Student: The target is a ferrous iron transporter FeoA-like domain-containing protein from Thermofilaceae: MALSNRIPLLFAKPGSRVKVISFEGGRGSMRRLFELGVVPGEELRVVFNNAGPIVVERSGTRIAIGRGLAARIIVEVIE

The starting antibody Fv, numbered sequentially along each chain, is: VH: EVQLQQSGTVLARPGTSVKMSCKASGYNFTKYSIHWVKQRPGQGLEWIGSIFPKYGYLNYKQKFKGKAKLTAVTSASTAYMEVNSLTNEDSAVYYCTRDDSREGREYWGQGTLVTVSA VL: DIQMTQTTSSLSASLGDRVTIGCRASQDVGNELNWYQQKPDGAVRLLIYYIDNLASGVPSRFSGSGSGTHFSLTISNLEQEDIGTYFCHQSYSLLTTFGSGTKLEIK

Predicted complex (target, then binder):
């Protein structure tokens, strides 16, 4: 848990289940993530990760996250 | 049973490089990150960086960028660390570790002692 | 980088004592505060993760507490096998860091 399986969300692959750990960004970006329900402790399933936005599923709802923002979301791979 | 077996003690000259290994067994090698930790004689633990083979993700502490190079050979279930341009400050024990996020465990290699002397 | 400060570098205590080791983070690290034990022979193990969760095989006389930037490791009923060096560690950042360590001796 301490020296763990953590990556930026940007690197997560389709089918992975991940847990949001922290965010490396400014207050505006944090507010945007909060409004989308992408907060520490939340589990996401990566649906699509290609050249465009990262599509994740949170509690049955699909959310598109821009690649710049996804690079700042730190997740732990739990799959 | 998960095990991390590290390569043996290295005696090296200043200005050379060393490449040490961390052979993993007992689990799916690519699904877990391998972390590397340095400890100089009489000093504390210092995190160097990590490699996550499945995701191709490398992460380094700033001071070790360009100094340490982490690689992995999936077919051999082995992670490697190369430390270049050796000085006395590189004399240390180097550990590799793997976390098991589901069991509250960490697996540590036995360490590789590197001694740099003229 | 997030700095982890352990102001006490060494500590002596008697068998059976209750010992507390402190740690301070340079910023709020949430619950991402862990403790490691290094035995005199050099063996390192995870002791506590996420402030107060005992790692597998760790005796219940060890406990952790704290929040935000201030954290403590407590050993109740100190035993001979508890000799070693204790490091706090933050895993909030991908650039994880250890404290400088507190050496525990028994007298």
């Amino acid at each position: 848990m301490a020296l763990s399986n953590r990556i930026p969300l940007l690197f997560a692959k389709p089918g992975s289940r991940v847990k949001v750990i922290s965010f490396e960004g400014g207050r505006g970006s944090m507010r945007r993530l909060f409004e989308l329900g992408v907060v520490p402790g939340e589990e996401l399933r990566v649906v699509f990760n290609n050249a465009g936005p990262i599509v994740v599923e949170r509690s049955g709802t699909r959310i598109a996250i821009g690649r710049g923002l996804a690079a700042r979301i730190i997740v732990e791979v739990i799959e | 049973e998960v095990q991390l077996q590290q390569s043996g003690t290295v005696l090296a000259r200043p200005g050379t490089s060393v490449k040490m290994s961390c052979k993993a067994s007992g689990y799916n090698f690519t699904k877990y990150s391998i972390h590397w930790v340095k400890q100089r004689p009489g000093q504390g633990l210092e995190w160097i960086g990590s490699i996550f083979p499945k995701y191709g993700y490398l992460n380094y502490k700033q001071k070790f960028k360009g100094k340490a190079k982490l690689t992995a050979v999936t077919s051999a279930s082995t992670a490697y660390m190369e430390v270049n341009s050796l000085t006395n400050e590189d004399s240390a024990v180097y550990y590799c570790t793997r976390d098991d996020s589901r069991e509250g465990r960490e697996y540590w290699g036995q360490g590789t002692l590197v001694t740099v002397s003229a | 980088d997030i700095q982890m400060t352990q102001t006490t570098s060494s500590l002596s205590a008697s068998l059976g004592d209750r010992v507390t080791i402190g740690c301070r983070a340079s910023q709020d690290v949430g619950n991402e505060l862990n403790w490691y034990q290094q035995k005199p022979d050099g063996a390192v193990r995870l002791l506590i993760y996420y402030i107060d969760n005992l790692a597998s095989g760790v005796p219940s006389r060890f406990s952790g507490s704290g929040s935000g930037t201030h954290f403590s490791l407590t050993i109740s009923n100190l035993e001979q096998e508890d000799i070693g060096t204790y490091f706090c560690h933050q895993s909030y950042s991908l650039l994880t860091t250890f404290g400088s360590g507190t050496k525990l001796e028994i007298k």

Tutor: All the structures and binding outcomes we discuss are computed predictions, not measured results.

Student: How does the first mutant, VH S101→W with VL L94→Q, fare?

Tutor: It ranks far worse than the start, which remains the incumbent. Originally, VH S101 rests against target M1, and VL L94 against target R6, P8 and I74. The model cannot place the mutant reliably, so crowding by tryptophan and loss of leucine's nonpolar contact are only possible explanations.

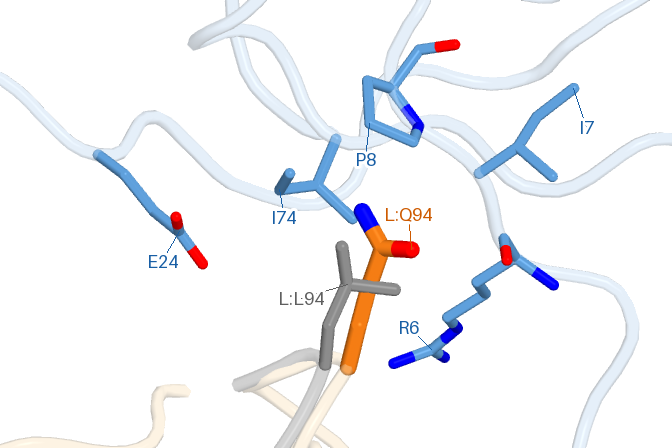
VL L94→Q is overlaid on the earlier pose, with the old side chain gray, the new one orange, and target R6, I7, P8, E24 and I74 blue. Each close-up shows one of several predicted models, with close polar atoms joined by dashes; some don't hold up in repeat predictions, and the text doesn't count them.

Student: What about VL S93→H?

Tutor: Predicted binding is about the same, so the incumbent stays. Serine only grazes target E24, whereas the larger histidine lies against it. Elsewhere, a hydrogen bond to target N5 appears while contacts with target I78 and L3 go, perhaps cancelling any benefit.

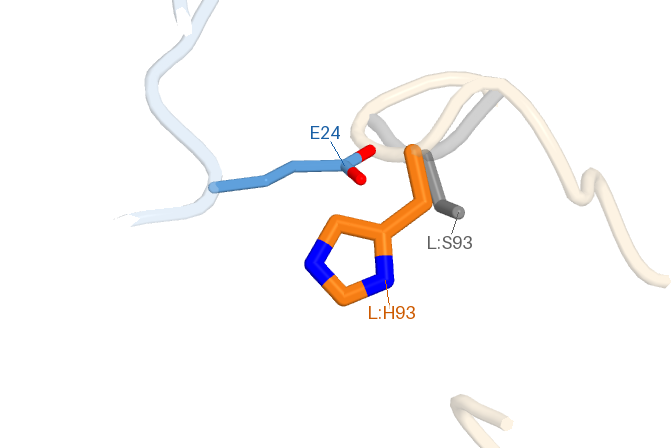
VL S93→H is shown beside target E24.

Student: And VH Y57→W with VL E32→D?

Tutor: By the model, this mutant is far less likely to bind, and it is dropped. In the incumbent, VH Y57 covers target I7, P8 and F11, and VL E32 forms a salt bridge with target R6. A bigger ring or a shorter acid might spoil that fit, but there is no dependable mutant structure to inspect.

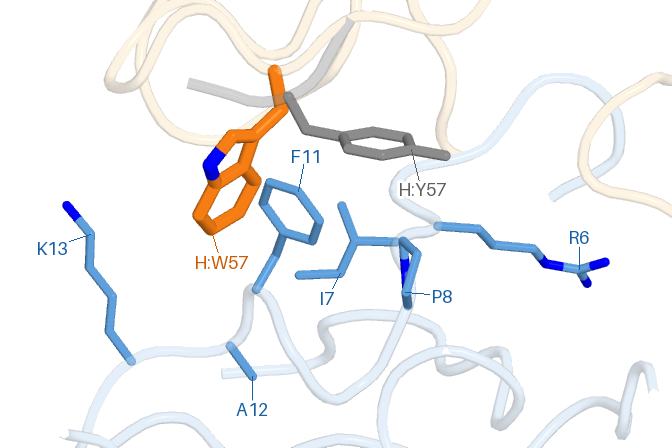
VH Y57→W is superimposed on the earlier pose near target I7, P8 and F11.

Student: What happens with VH F52→W and VH G104→W?

Tutor: They are predicted to weaken binding and are not kept. VH W52 touches the same target residues as phenylalanine, N5, I7 and V77, while VH 104 trades a glancing contact with target M1 for one with A2. Hydrogen bonds to target S16 and L3 disappear as one to S4 forms, suggesting that the added bulk shifts neighbouring residues.

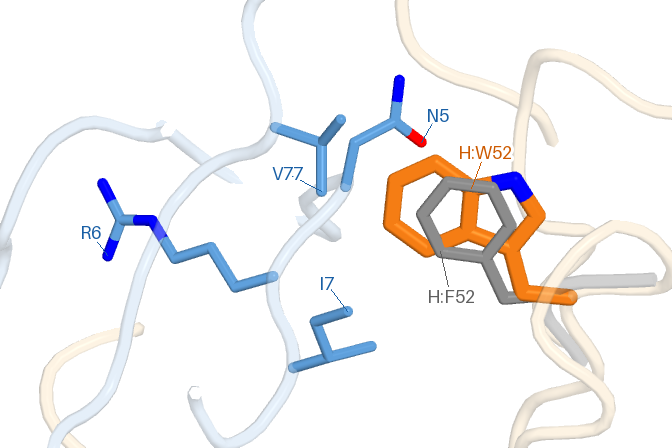
VH F52→W appears with target N5, R6, I7 and V77.

Student: How about VH S101→R with VL L95→Q?

Tutor: This is a better predicted binder and becomes the incumbent. The long arginine contacts target N5, whereas serine meets M1. VL 95 has no lasting target contact before or after. Since VH D99 and VH R102 each lose an interaction, the contacts do not clearly explain the gain, and neither mutation can take sole credit.

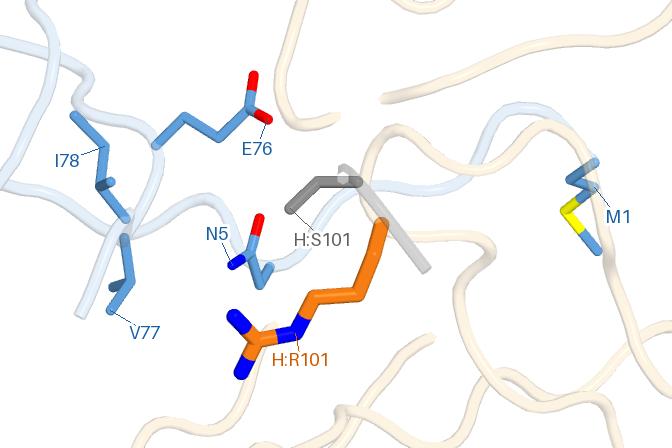
VH S101→R is drawn among target M1, N5, E76, V77 and I78.

Student: What do VH E106→L and VL Y50→E do?

Tutor: The mutant ranks far worse and is discarded. In the incumbent, VH E106 hydrogen-bonds to the backbone of target A2 and L3, and VL Y50 to target R6. Leucine's side chain cannot make such bonds, and glutamate puts negative charge near target E76. Either could hurt, though the mutant's placement is too uncertain to tell.

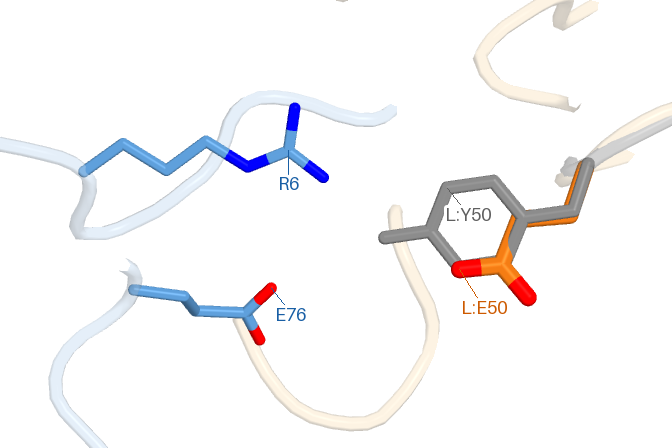
VL Y50→E is laid over the earlier pose beside target R6 and E76.

Student: And VH Y55→D alone?

Tutor: It is predicted to bind far more weakly, so tyrosine stays. The tyrosine nestles among target I7, A12, K13 and V77 and hydrogen-bonds to S16. Aspartate picks up target F11 and the K13 backbone but loses V77 and S16. This partly nonpolar patch probably suits a large ring with a polar tip much better than a small charge that is costly to bury.

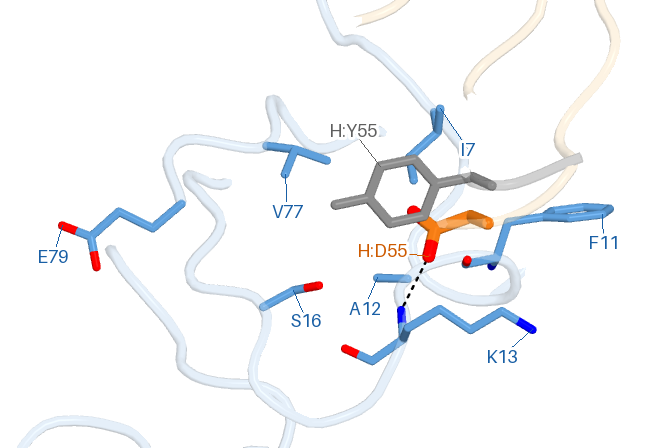
VH Y55→D is shown with target I7, F11, A12, K13, S16 and V77.

Student: What if VH Y57→W and VL E32→D are made on the present incumbent?

Tutor: The result is a poorer predicted binder, again set aside. This time the contacts can be read: VH W57 still covers target I7, P8 and F11, and VL D32 still pairs with target R6. With the partners unchanged, the contacts leave the decline unexplained.

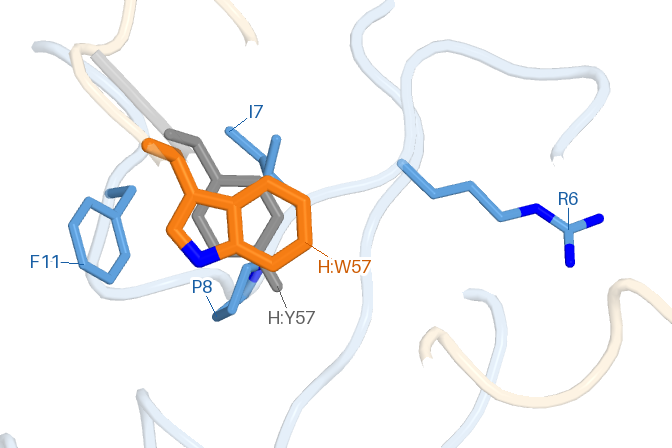
VH Y57→W appears beside target R6, I7, P8 and F11.

Student: How does VH F52→L with VL L94→R compare?

Tutor: It ranks worse, and the incumbent holds. At VH 52, leucine keeps target N5 but no longer reaches I7 or V77. At VL 94, arginine keeps target P8 and I74, loses R6 and gains a salt bridge with E24. The new charge pair apparently cannot make up for the lost packing.

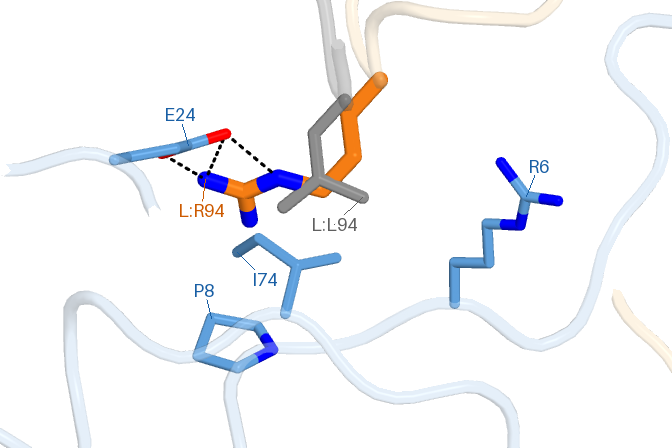
VL L94→R is drawn with target R6, P8, E24 and I74.

Student: What about VH D99→R with VL L94→Y?

Tutor: The model makes this mutant far less likely to bind, so neither mutation survives. VH D99 sits against target L3, S4 and N5, and VL L94 against target R6, P8 and I74. Both replacements are larger and one reverses a charge. They may not fit, but no trustworthy complex emerges to show it.

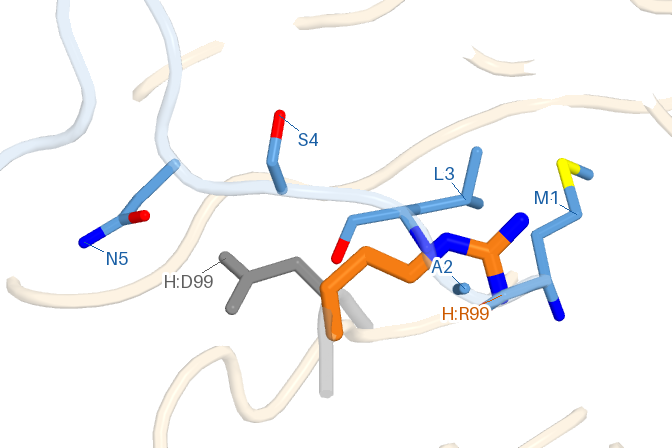
VH D99→R is overlaid on the earlier pose along target M1 through N5.

Student: And VH K54→Y with VL S91→T?

Tutor: The ranking is essentially level, and the incumbent stays. VH Y54 adds packing against target K13, and VL T91 against target L3. Both positions keep their hydrogen bonds, to target K13 and R6 respectively. Those bonds use the binder's backbone, which may explain why these side-chain changes are tolerated.

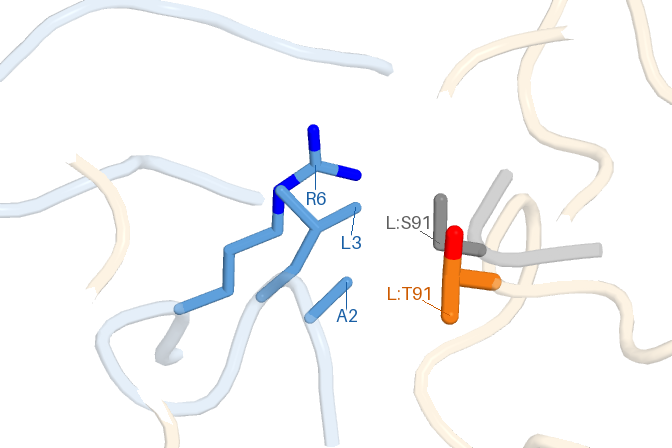
VL S91→T is shown near target A2, L3 and R6.

Student: What comes of VL Y50→V with VL S91→L?

Tutor: The pair is predicted to weaken binding and is left behind. Valine loses tyrosine's hydrogen bond to target R6 and finds no stable contact in its place. VL L91 keeps its backbone bond to R6 and adds packing with target A2 and L3, but VH Y55 loses its bond to target S16. The polar losses plausibly outweigh the extra packing.

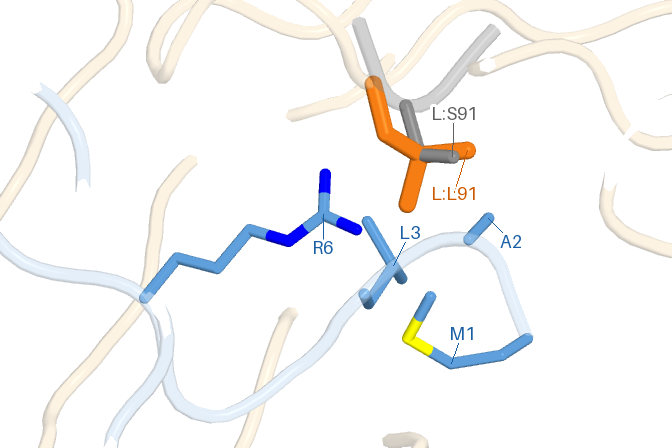
VL S91→L appears with target M1, A2, L3 and R6.

Student: How do VH G56→D and VL G30→R fare?

Tutor: This mutant is predicted to bind more tightly and takes over as incumbent. VH G56 merely brushes target F11, whereas aspartate forms a salt bridge with target K13. VL 30 makes no persistent contact as either residue. The bridge is a plausible cause, supplying an acid for the lysine while sparing VH Y55, but the mutations are not separated.

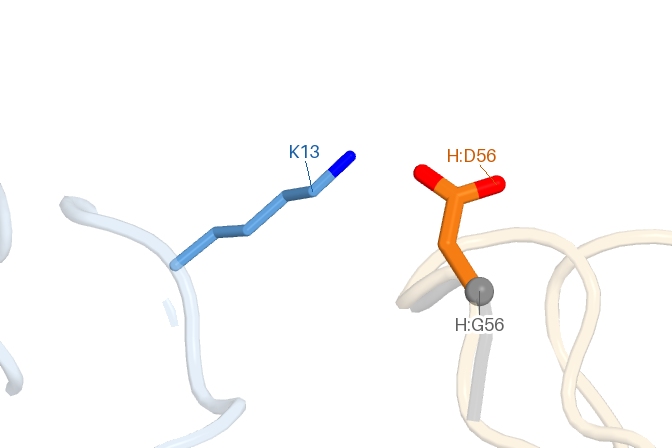
VH G56→D is drawn beside target K13.

Student: What about VL I51→A with VL Y92→L?

Tutor: It ranks better, and both mutations carry forward. VL 51 has no regular contact with the target either way. VL L92 preserves tyrosine's packing and backbone hydrogen bond with target S22. What is new is a hydrogen bond from VL R30 to the target I21 backbone, so the smaller side chains may let neighbouring loops settle differently.

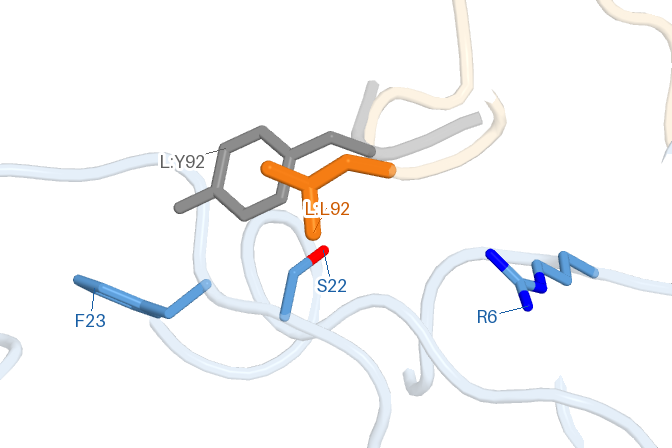
VL Y92→L is shown with target R6, S22 and F23.

Student: And VH D99→N with VL R30→L?

Tutor: That gives a poorer predicted binder, so the incumbent stands. Asparagine removes a negative charge near target E76 and keeps the packing, while its hydrogen bond moves from the backbone of target M1 to that of L3. VL L30 gives up arginine's bond to target I21 and its contact with P40. That loss may outweigh any relief of repulsion, though either mutation could be responsible.

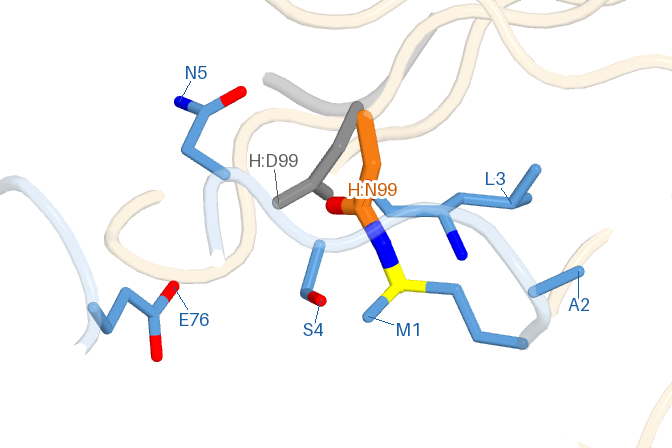
VH D99→N appears with target M1 through N5 and E76.

Student: What does VH G104→H do alone?

Tutor: It is predicted to strengthen binding, making a new incumbent. Histidine, like glycine, hardly reaches target M1, but VH R101 now leans against target I78. The gain belongs to this mutation and may be indirect, through the shape of the CDR-H3 loop. Bulk is no general recipe, since tryptophan here is part of a mutant that ranks worse.

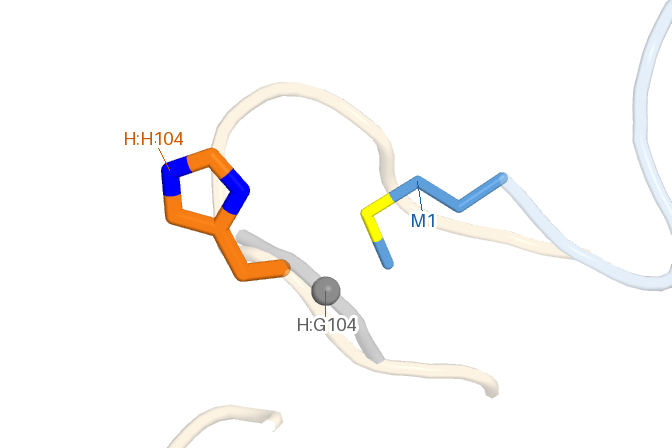
VH G104→H is drawn near target M1.

Student: How about VH Y55→F with VL L94→W?

Tutor: This mutant ranks far worse and is not retained. Phenylalanine keeps tyrosine's packing but lacks the hydroxyl that bonds to target S16. Tryptophan keeps leucine's partners and adds target I7, yet VL Y36 loses target L3, and VL Y50 loses target M1 and E76. Despite a new salt bridge from VH R101 to E76, the missing hydroxyl, displacement by tryptophan, or both seem costly.

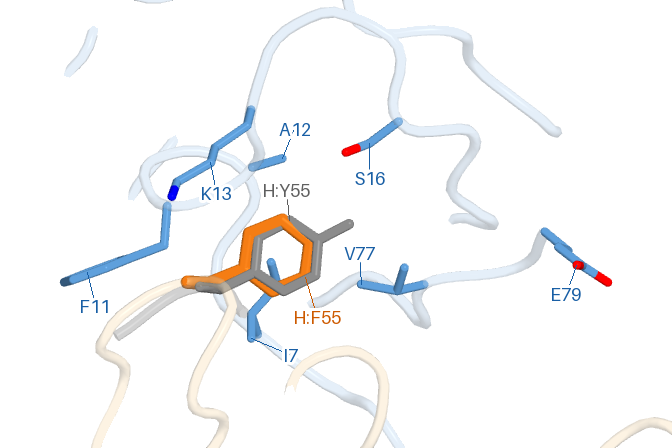
VH Y55→F is shown among target I7, A12, K13, S16 and V77.

Student: And VL L92→D?

Tutor: By the model it is about as likely to bind, so leucine stays. Aspartate loses the backbone hydrogen bond and most of the contact with target S22, while VH D99 gains packing against target L3. Either the S22 contact matters little or the gain offsets it.

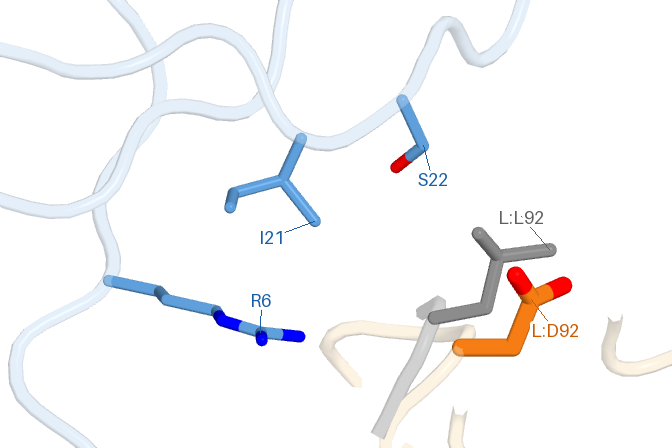
VL L92→D appears beside target R6, I21 and S22.

Student: Which design ranks best overall?

Tutor: The one carrying VH G56→D, S101→R and G104→H with VL G30→R, I51→A, Y92→L and L95→Q. It is a far better predicted binder than the start, and its interface is modelled with confidence.

Its sequence is: VH: EVQLQQSGTVLARPGTSVKMSCKASGYNFTKYSIHWVKQRPGQGLEWIGSIFPKYDYLNYKQKFKGKAKLTAVTSASTAYMEVNSLTNEDSAVYYCTRDDRREHREYWGQGTLVTVSA VL: DIQMTQTTSSLSASLGDRVTIGCRASQDVRNELNWYQQKPDGAVRLLIYYADNLASGVPSRFSGSGSGTHFSLTISNLEQEDIGTYFCHQSLSLQTTFGSGTKLEIK

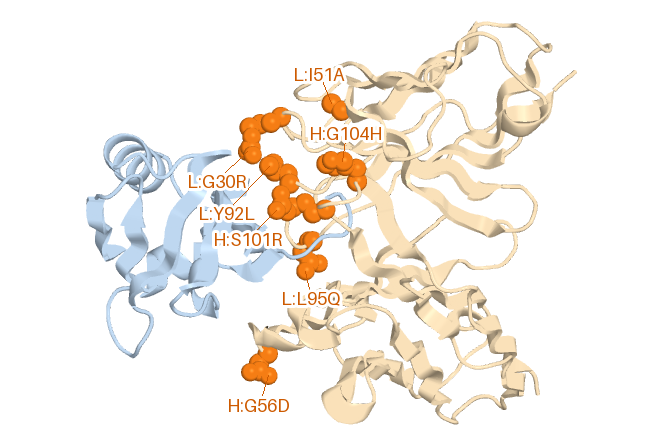
The final complex is shown with the target pale blue, the binder pale orange, and side chains that differ from the start as orange spheres.

Student: So what does this target want from a binder?

Tutor: The predictions favor aromatic rings at VH F52, Y55 and Y57 over the target surface around I7, P8, F11 and V77. The evidence is clearest for VH Y55, whose hydroxyl also reaches target S16. They favor a moderately sized nonpolar residue at VL 94, where every replacement of leucine ranks worse, although always alongside another mutation.

The target's N-terminal residues are held by VH H35 and VL Y36, Y49 and H89, with hydrogen bonds to the target backbone from the acids VH D99 and E106. Target R6 is met by the acid VL E32, the tyrosine VL Y50 and the backbone of VL S91. Around this core, the favored designs add an acid at VH 56 near target K13, arginines at VL 30 and VH 101 reaching target I21 and I78, and histidine at VH 104. Only the histidine is tested alone, and the K13 salt bridge is not among the final contacts.

VH 54, VL 92 and VL 93 appear to tolerate change. The predictions argue against putting an acid in place of VH Y55, enlarging side chains that already fit the core, and trading established hydrogen bonds for nonpolar contact.